# Fitting a minibinder to a mixed polar and hydrophobic site on a TerD-like protein

The site on this TerD-like tellurite resistance protein, from unclassified Caudoviricetes, posed a problem of mixed chemistry. Phenylalanines and aliphatic side chains lay among serines, asparagines and an aspartate, mostly on loops and helices. A binder had to cover the nonpolar surface without paying too much to strip water from the polar groups beside it.

Target sequence: MIVLDLNKDAGIVLDLSKEDPSLETLKIKLDWNPHPVHGASLTDGFDLDIFAYVLNEQGKITSGSDVVFFNNKNFANGAIVLPKDNRTGEGDDDEELLITTSKIPADKKSVAIYVTIHKATERGHHFGMVSGASLQFINADSGKIIAKYDLTANYSGNTAFFGGILSVENGKGKFQSNGEAADADPNQIAQLYV

Starting minibinder, 89 residues: MDKENLSKEEKIEYYKDVFGDYAEEAIIIIKEMRKFMKENGIEDVKNENFKLNVKKSRELAKKYIKDFDKNDFFAFEVLDVMDILKDLN

This is the structural model for those sequences.
């Protein structure tokens, strides 16, 4: 298992097919520590969401359907899928993304991965309060953990971060992390790619 | 369903299917988007004018849609529908 830091190792390009030649479907799993409950014991921890922005050769989206998230869970007939929520909620993997790079349409060249805190402003949440955050890159069929990217940067005051870019070429994926903080909602993030 | 050859009644049903409870607001926004495009000599919803049309569509969605600030991609959906049904009245 390769262990990297989203921000500190942002210059490293990870060739996923080289690291796991059997890889067909990539799982990107978001993990974090529960919010320390300080007088808000019933309101729970942080509600983190993954947004995937599917980009063409010019680095742009051309439709709302190019953004994969909780209200648009399926891109290109299963090429990118955000699995349905578990009703139990306990210890589940609600915050994961499944990508089958061989199914991504040829005119789409990359996927930008962002993480946001749902209702952050309303709840007074920001990433400075989040600890133990990581993105795991997993072979969805075998369960092999290919890589783990830790988030150790201090994002006090920020409600989103840019995880990185998954580049797609000939049905194969390469990932380069970023880890930069963002102070934008997912719609504002989409406008960066228009 | 072939969305490019829909009757008037089928277009109304498509709006309700896509926009749900906001179908009436979507119709108003689409009409205002077309007026904006005509006044500015814009013929295509997407391509080189896409950024400008996204900005305007978002402005209109904020005006007409309750709860728009809750991470709603409604403004993009409006443009997608307009691009699909290019010859709407």
């Amino acid at each position: 298992m390769i262990v990297l830091d989203l921000n500190k190792d942002a210059g490293i390009v990870l060739d996923l097919s080289k690291e796991d030649p059997s890889l067909e479907t990539l799982k990107i799993k978001l993990d974090w520590n529960p919010h320390p409950v300080h007088g808000a014991s019933l309101t729970d921890g942080f509600d983190l969401d993954i947004f995937a922005y599917v980009l063409n050769e010019q680095g742009k989206i051309t439709s709302g359907s190019d953004v994969v998230f909780f209200n648009n869970k399926n891109f290109a007939n299963g090429a990118i899928v955000l699995p349905k929520d578990n009703r139990t909620g306990e210890g589940d993997d609600d915050e994961e993304l499944l990508i089958t790079t061989s199914k991504i349409p040829a005119d789409k060249k990359s996927v930008a991965i962002y993480v946001t805190i749902h209702k952050a402003t309303e709840r007074g949440h920001h990433f400075g309060m989040v600890s133990g955050a990581s993105l795991q890159f997993i072979n969805a069929d075998s369960g092999k953990i290919i890589a783990k990217y830790d988030l150790t940067a201090n994002y006090s005051g920020n409600t989103a971060f840019f995880g990185g870019i998954l580049s797609v070429e000939n049905g194969k994926g390469k990932f380069q992390s970023n880890g930069e903080a963002a102070d934008a909602d997912p719609n504002q993030i989409a406008q960066l790619y228009v | 369903m072939d969305k490019e050859n829909l009757s008037k009644e089928e277009k109304i049903e498509y709006y309700k299917d896509v926009f749900g409870d906001y179908a009436e607001e979507a119709i108003i926004i689409i009409k205002e988007m077309r007026k904006f495009m005509k006044e500015n000599g814009i013929e295509d919803v997407k391509n080189e004018n896409f950024k400008l049309n996204v900005k305007k569509s978002r402005e209109l969605a904020k005006k007409y849609i309750k709860d728009f600030d809750k991470n709603d991609f409604f403004a993009f959906e409006v443009l997608d529908v307009m691009d699909i049904l290019k010859d709407l009245n």

All structures and effects on binding described here were computed by a structure prediction model, and none was measured at the bench. Every mutation was made in the binder.

## Design 1: K51F

K51F, in helix 3, came out behind the starting design in the prediction. The lysine had rested against target V194, presumably through the hydrocarbon part of its side chain. With phenylalanine there, the binder could not be placed with confidence. A rigid ring may have fitted less easily than a flexible chain that could touch the valine while keeping its charge in water. The start remained the running best.

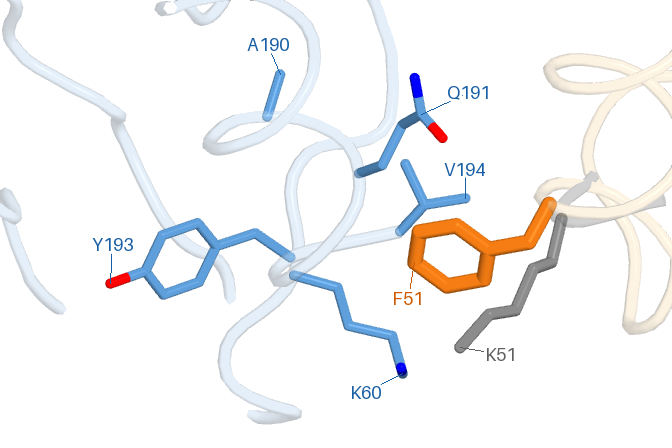
K51F laid onto the earlier design's pose, with the old side chain in gray, the new one in orange, and target K60, A190, Q191, Y193 and V194 in blue. These views use one predicted model apiece and draw its polar contacts as dashes; the text goes by what most predictions agree on, which may be fewer bonds.

## Design 2: K46H

The loop mutation K46H also fell behind in the prediction and was dropped. Binder K46 had made a hydrogen bond to the backbone of target T62, whereas the histidine variant had no reliable pose. Histidine is shorter, less flexible and usually uncharged, so it may have been a poor substitute for reaching that backbone.

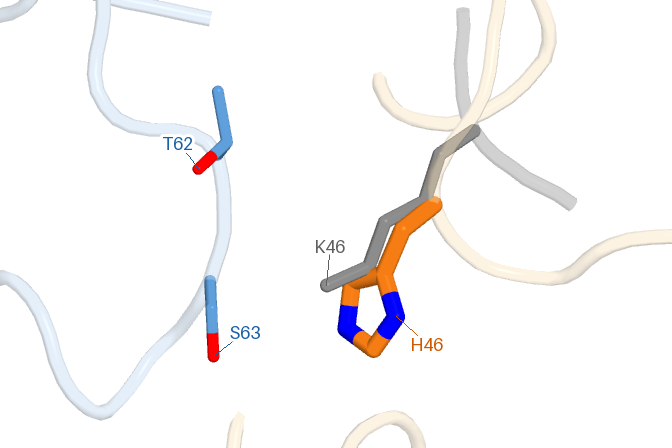
K46H beside target T62 and S63.

## Design 3: D80L

With D80L, in helix 4, the design came out far ahead in the prediction. The aspartate had touched target S63 and made hydrogen bonds to it and to the backbone of target G64. Leucine instead lay against target G64, F69 and N72. Burying a carboxylate is costly even when it finds hydrogen bonds, and a nonpolar side chain probably suited the neighborhood of the target's F69 ring better.

The pose shifted as well. Binder Y14 gained a hydrogen bond to the backbone of target N71, and binder V18 met the same residue. Binder K46 traded its bond to target T62 for contact with target S63, while binder R58 lost its salt bridge to target D185 and its hydrogen bond to target N187. The predicted gain may therefore have reflected the whole rearrangement. D80L was carried forward.

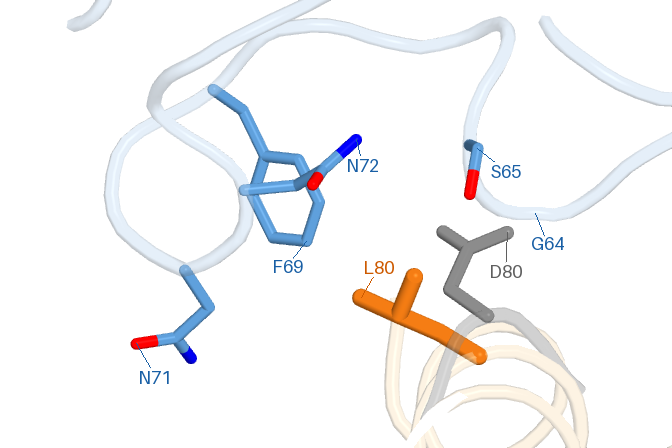
D80L with the old binder laid onto the new pose, among target G64, S65, F69, N71 and N72.

## Design 4: F73W

F73W, in helix 4, landed far behind the running best in the prediction and was discarded. The phenylalanine had nestled among target F51, V67, F69, P186 and N187, a largely hydrophobic pocket. Tryptophan left the binder without a convincing placement, which suggested that the pocket had little room for a larger ring system.

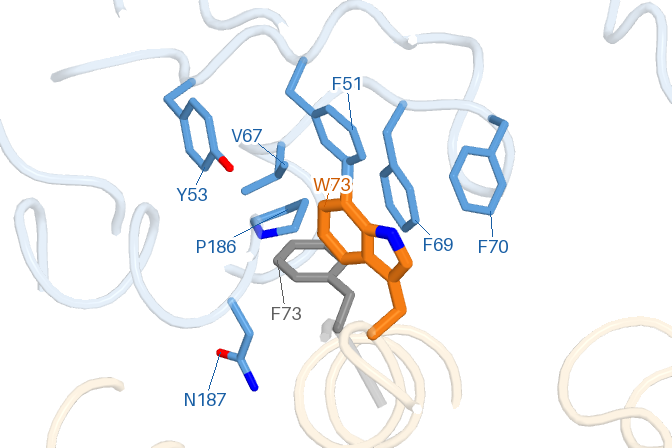
F73W with target F51, Y53, V67, F69, F70, P186 and N187.

## Design 5: F50E

The prediction put F50E, in helix 3, far behind. Binder F50 had covered the target stretch from I61 to G64 and also reached target V194. No dependable complex emerged with glutamate, which removed the broad aromatic face and would probably have buried a charge beside aliphatic groups. The running best kept F50.

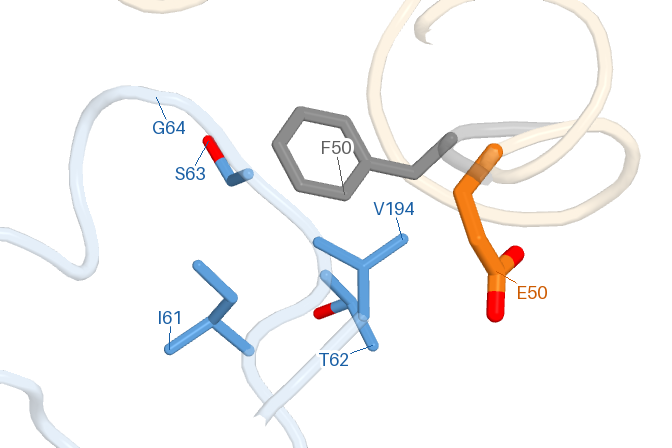
F50E laid onto the earlier design's pose, with target I61, T62, S63, G64 and V194.

## Design 6: R58L

R58L, further along helix 3, came out ahead in the prediction. Since the pose shift, the arginine had only grazed target N187 and Q191. Leucine settled against target Q191, and helix 4 adjusted too: binder F73 picked up target A190, while binder F76 gained target N187 and Q191 and let go of target V67.

Without its salt bridge, the long charged side chain apparently contributed little, and a compact nonpolar one may have let this face sit more snugly. The running best now carried D80L and R58L.

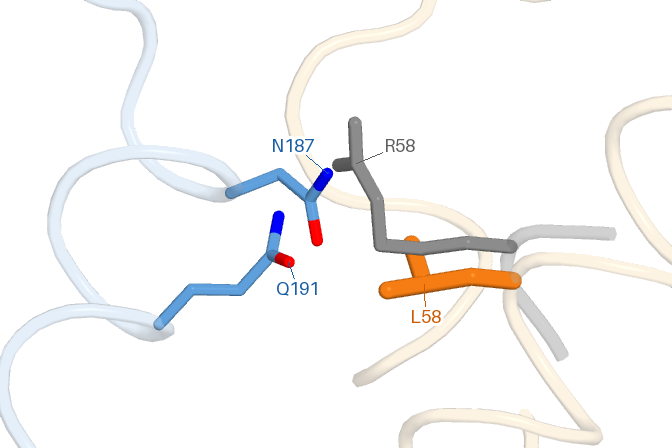
R58L next to target N187 and Q191.

## Design 7: F50W

F50W left the design far behind in the prediction and was not kept. The helix 3 phenylalanine had still spanned target I61 to G64 and V194, but the tryptophan variant's position on the target was uncertain. Aromatic character alone was evidently insufficient, and the indole may have been too bulky for the space.

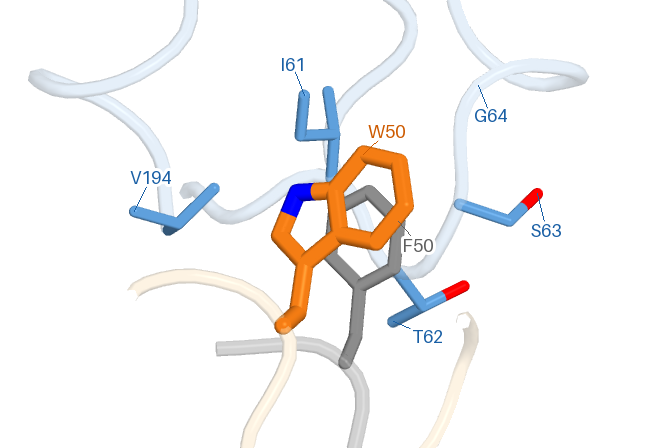
F50W with target I61, T62, S63, G64 and V194.

## Design 8: E77M

In the prediction, the helix 4 mutation E77M finished far behind. Glutamate had done two jobs, leaning on target F69 and forming a hydrogen bond with target N71. The methionine variant yielded no trustworthy pose. Methionine could in principle lie against the ring, but it is a poor hydrogen bond partner, so loss of the polar link was a plausible cause. The running best was unchanged.

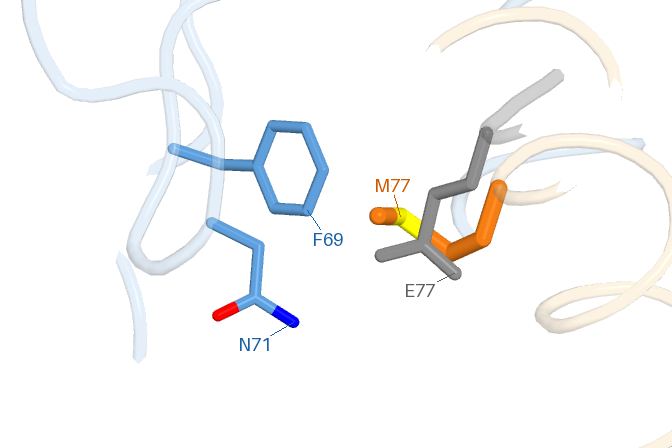
E77M beside target F69 and N71.

## Design 9: F50H

F50H came out far behind in the prediction and was set aside. Where phenylalanine had joined helix 3 to target I61 through G64 and V194, histidine gave no well-defined binding mode. Its ring is smaller and more polar. Taken with glutamate and tryptophan, this suggested that binder position 50 needed both the nonpolar character and the particular size of a phenyl ring.

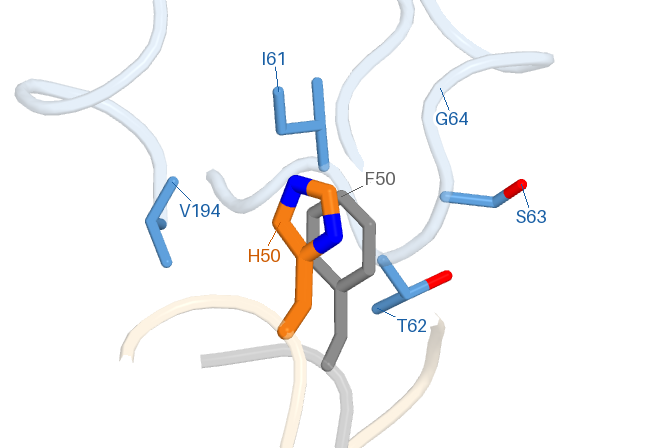
F50H with target I61, T62, S63, G64 and V194.

## Design 10: D2S

D2S, in the loop at the binder's N terminus, came out about level in the prediction. The aspartate had made no consistent contact with the target, and serine merely brushed target N74 and N77. So light a touch at the rim apparently added little, and the running best retained D2.

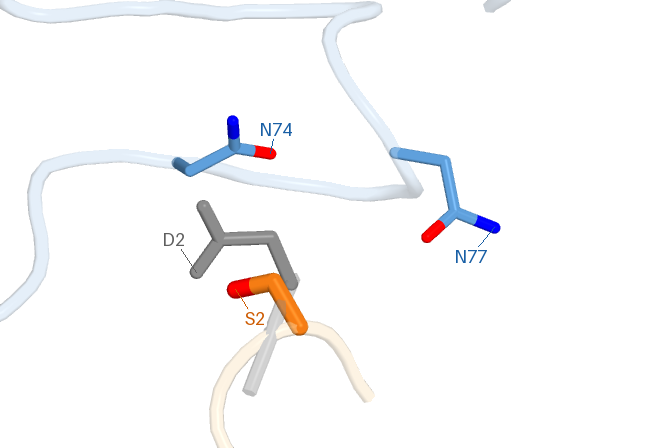
D2S near target N74 and N77.

## Design 11: D72P

D72P, in the loop leading into helix 4, moved the design ahead in the prediction. The aspartate had lain against target P186 and shared a backbone-to-backbone hydrogen bond with target N187. Proline rested on target D185 instead. Elsewhere, binder L58 and F76 lost touch with target Q191, and binder F73 with target A190.

These contacts alone did not explain the gain. Proline may have stiffened the entry into the helix, and removing a negative charge near target D185 may have eased repulsion. D72P joined D80L and R58L in the running best.

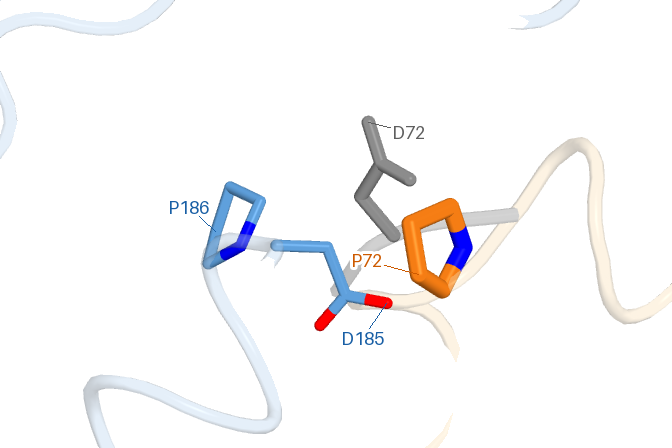
D72P beside target D185 and P186.

## Design 12: Y14T

The design with Y14T, in helix 1, came out behind in the prediction. Tyrosine had formed a hydrogen bond to the backbone of target N71, while threonine made no lasting contact. Both carry a hydroxyl, but threonine holds it close to the main chain, probably too far from the target. Y14 stayed.

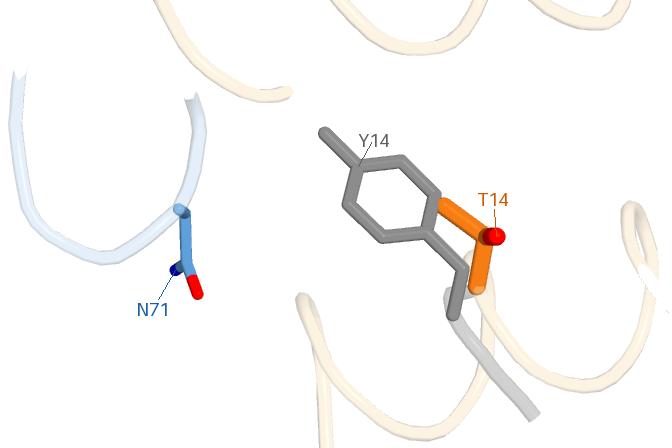
Y14T with target N71.

## Design 13: V18H

V18H, also in helix 1, fell behind the running best in the prediction and was not adopted. Histidine touched target N71 as valine had, but binder Y14 lost its hydrogen bond to that residue's backbone, and binder L80 lost contact with target F69. The larger, more polar side chain seemed to keep its own contact at the expense of nearby ones.

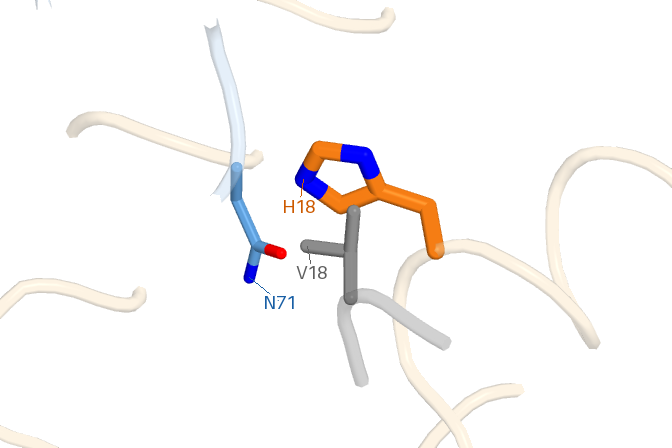
V18H with target N71.

## Design 14: D2L

The prediction placed D2L far behind, and it was dropped. In the running best, this N-terminal aspartate had only skimmed target N77, and leucine found no regular partner. The contacts did not account for so large a loss. Since serine had been tolerated earlier, an exposed hydrophobic group was a likelier problem than the missing charge, though this remained a guess.

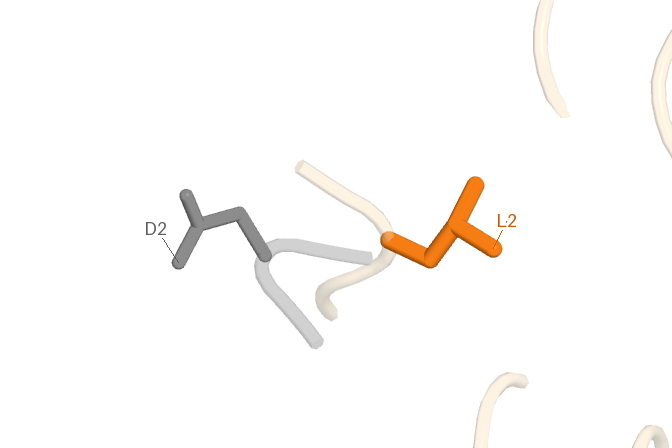
D2L with the old binder laid onto the new pose and no target residue close enough to be drawn.

## Design 15: E77D

E77D, which shortened the helix 4 side chain by one methylene, came out behind in the prediction. Aspartate kept the hydrogen bond to target N71 but no longer lay against target F69, and a new contact between binder L80 and target N71 did not make up the difference. Together with E77M, this suggested that the position needed both glutamate's reach and its polar tip. The running best kept E77.

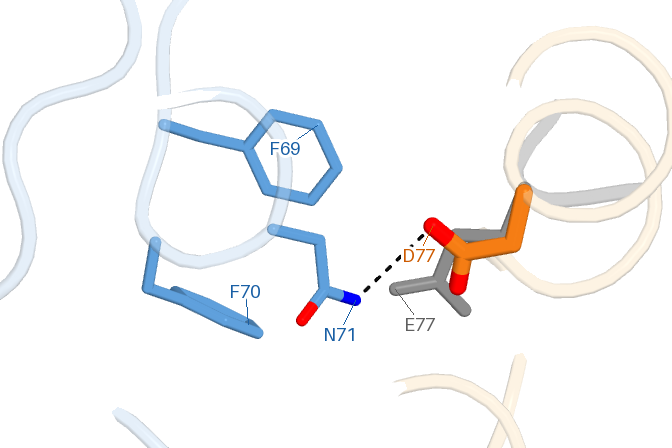
E77D with target F69, F70 and N71.

## The overall best design

The best design combined R58L, D72P and D80L. It came out far ahead of the start in the prediction, and its interface was modelled with confidence.

Final sequence: MDKENLSKEEKIEYYKDVFGDYAEEAIIIIKEMRKFMKENGIEDVKNENFKLNVKKSLELAKKYIKDFDKNPFFAFEVLLVMDILKDLN

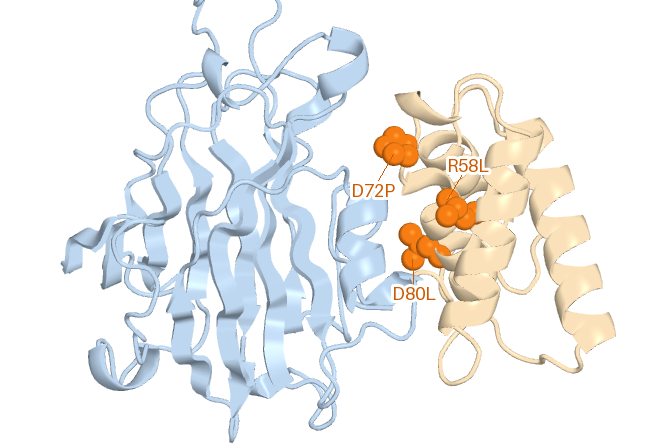
The whole final complex, with the target in pale blue, the binder in pale orange and the side chains that differ from the start as orange spheres.

## What this target wanted from a binder

The predictions favored a closely fitted hydrophobic center on helices 3 and 4. Binder F50 covered target I61 to G64 and V194, and binder F73 occupied the pocket around target F51, V67 and F69. Leucine at binder position 80, near target G64 and F69, brought the largest predicted gain. Binder V54 and F76 added packing around target V194, and binder N47 made a backbone hydrogen bond with target T62, though these positions were never varied.

Around that center, the predictions favored side chains of suitable reach at target N71: binder Y14 for its backbone, a compact V18 against it, and E77 to bond with it while lying on target F69. They also preferred the binder's lysines at 46 and 51 to the rings tried there and, in the shifted pose, leucine over arginine at 58 and proline over aspartate at 72.

The binder changes to avoid, on these predictions, were tryptophan at 50 or 73, a charged or polar residue at 50, a shorter or nonpolar one at 77, a short side chain at 14, histidine at 18 and leucine at 2. Added hydrophobicity helped only at particular positions, apparently where size and shape also suited the target.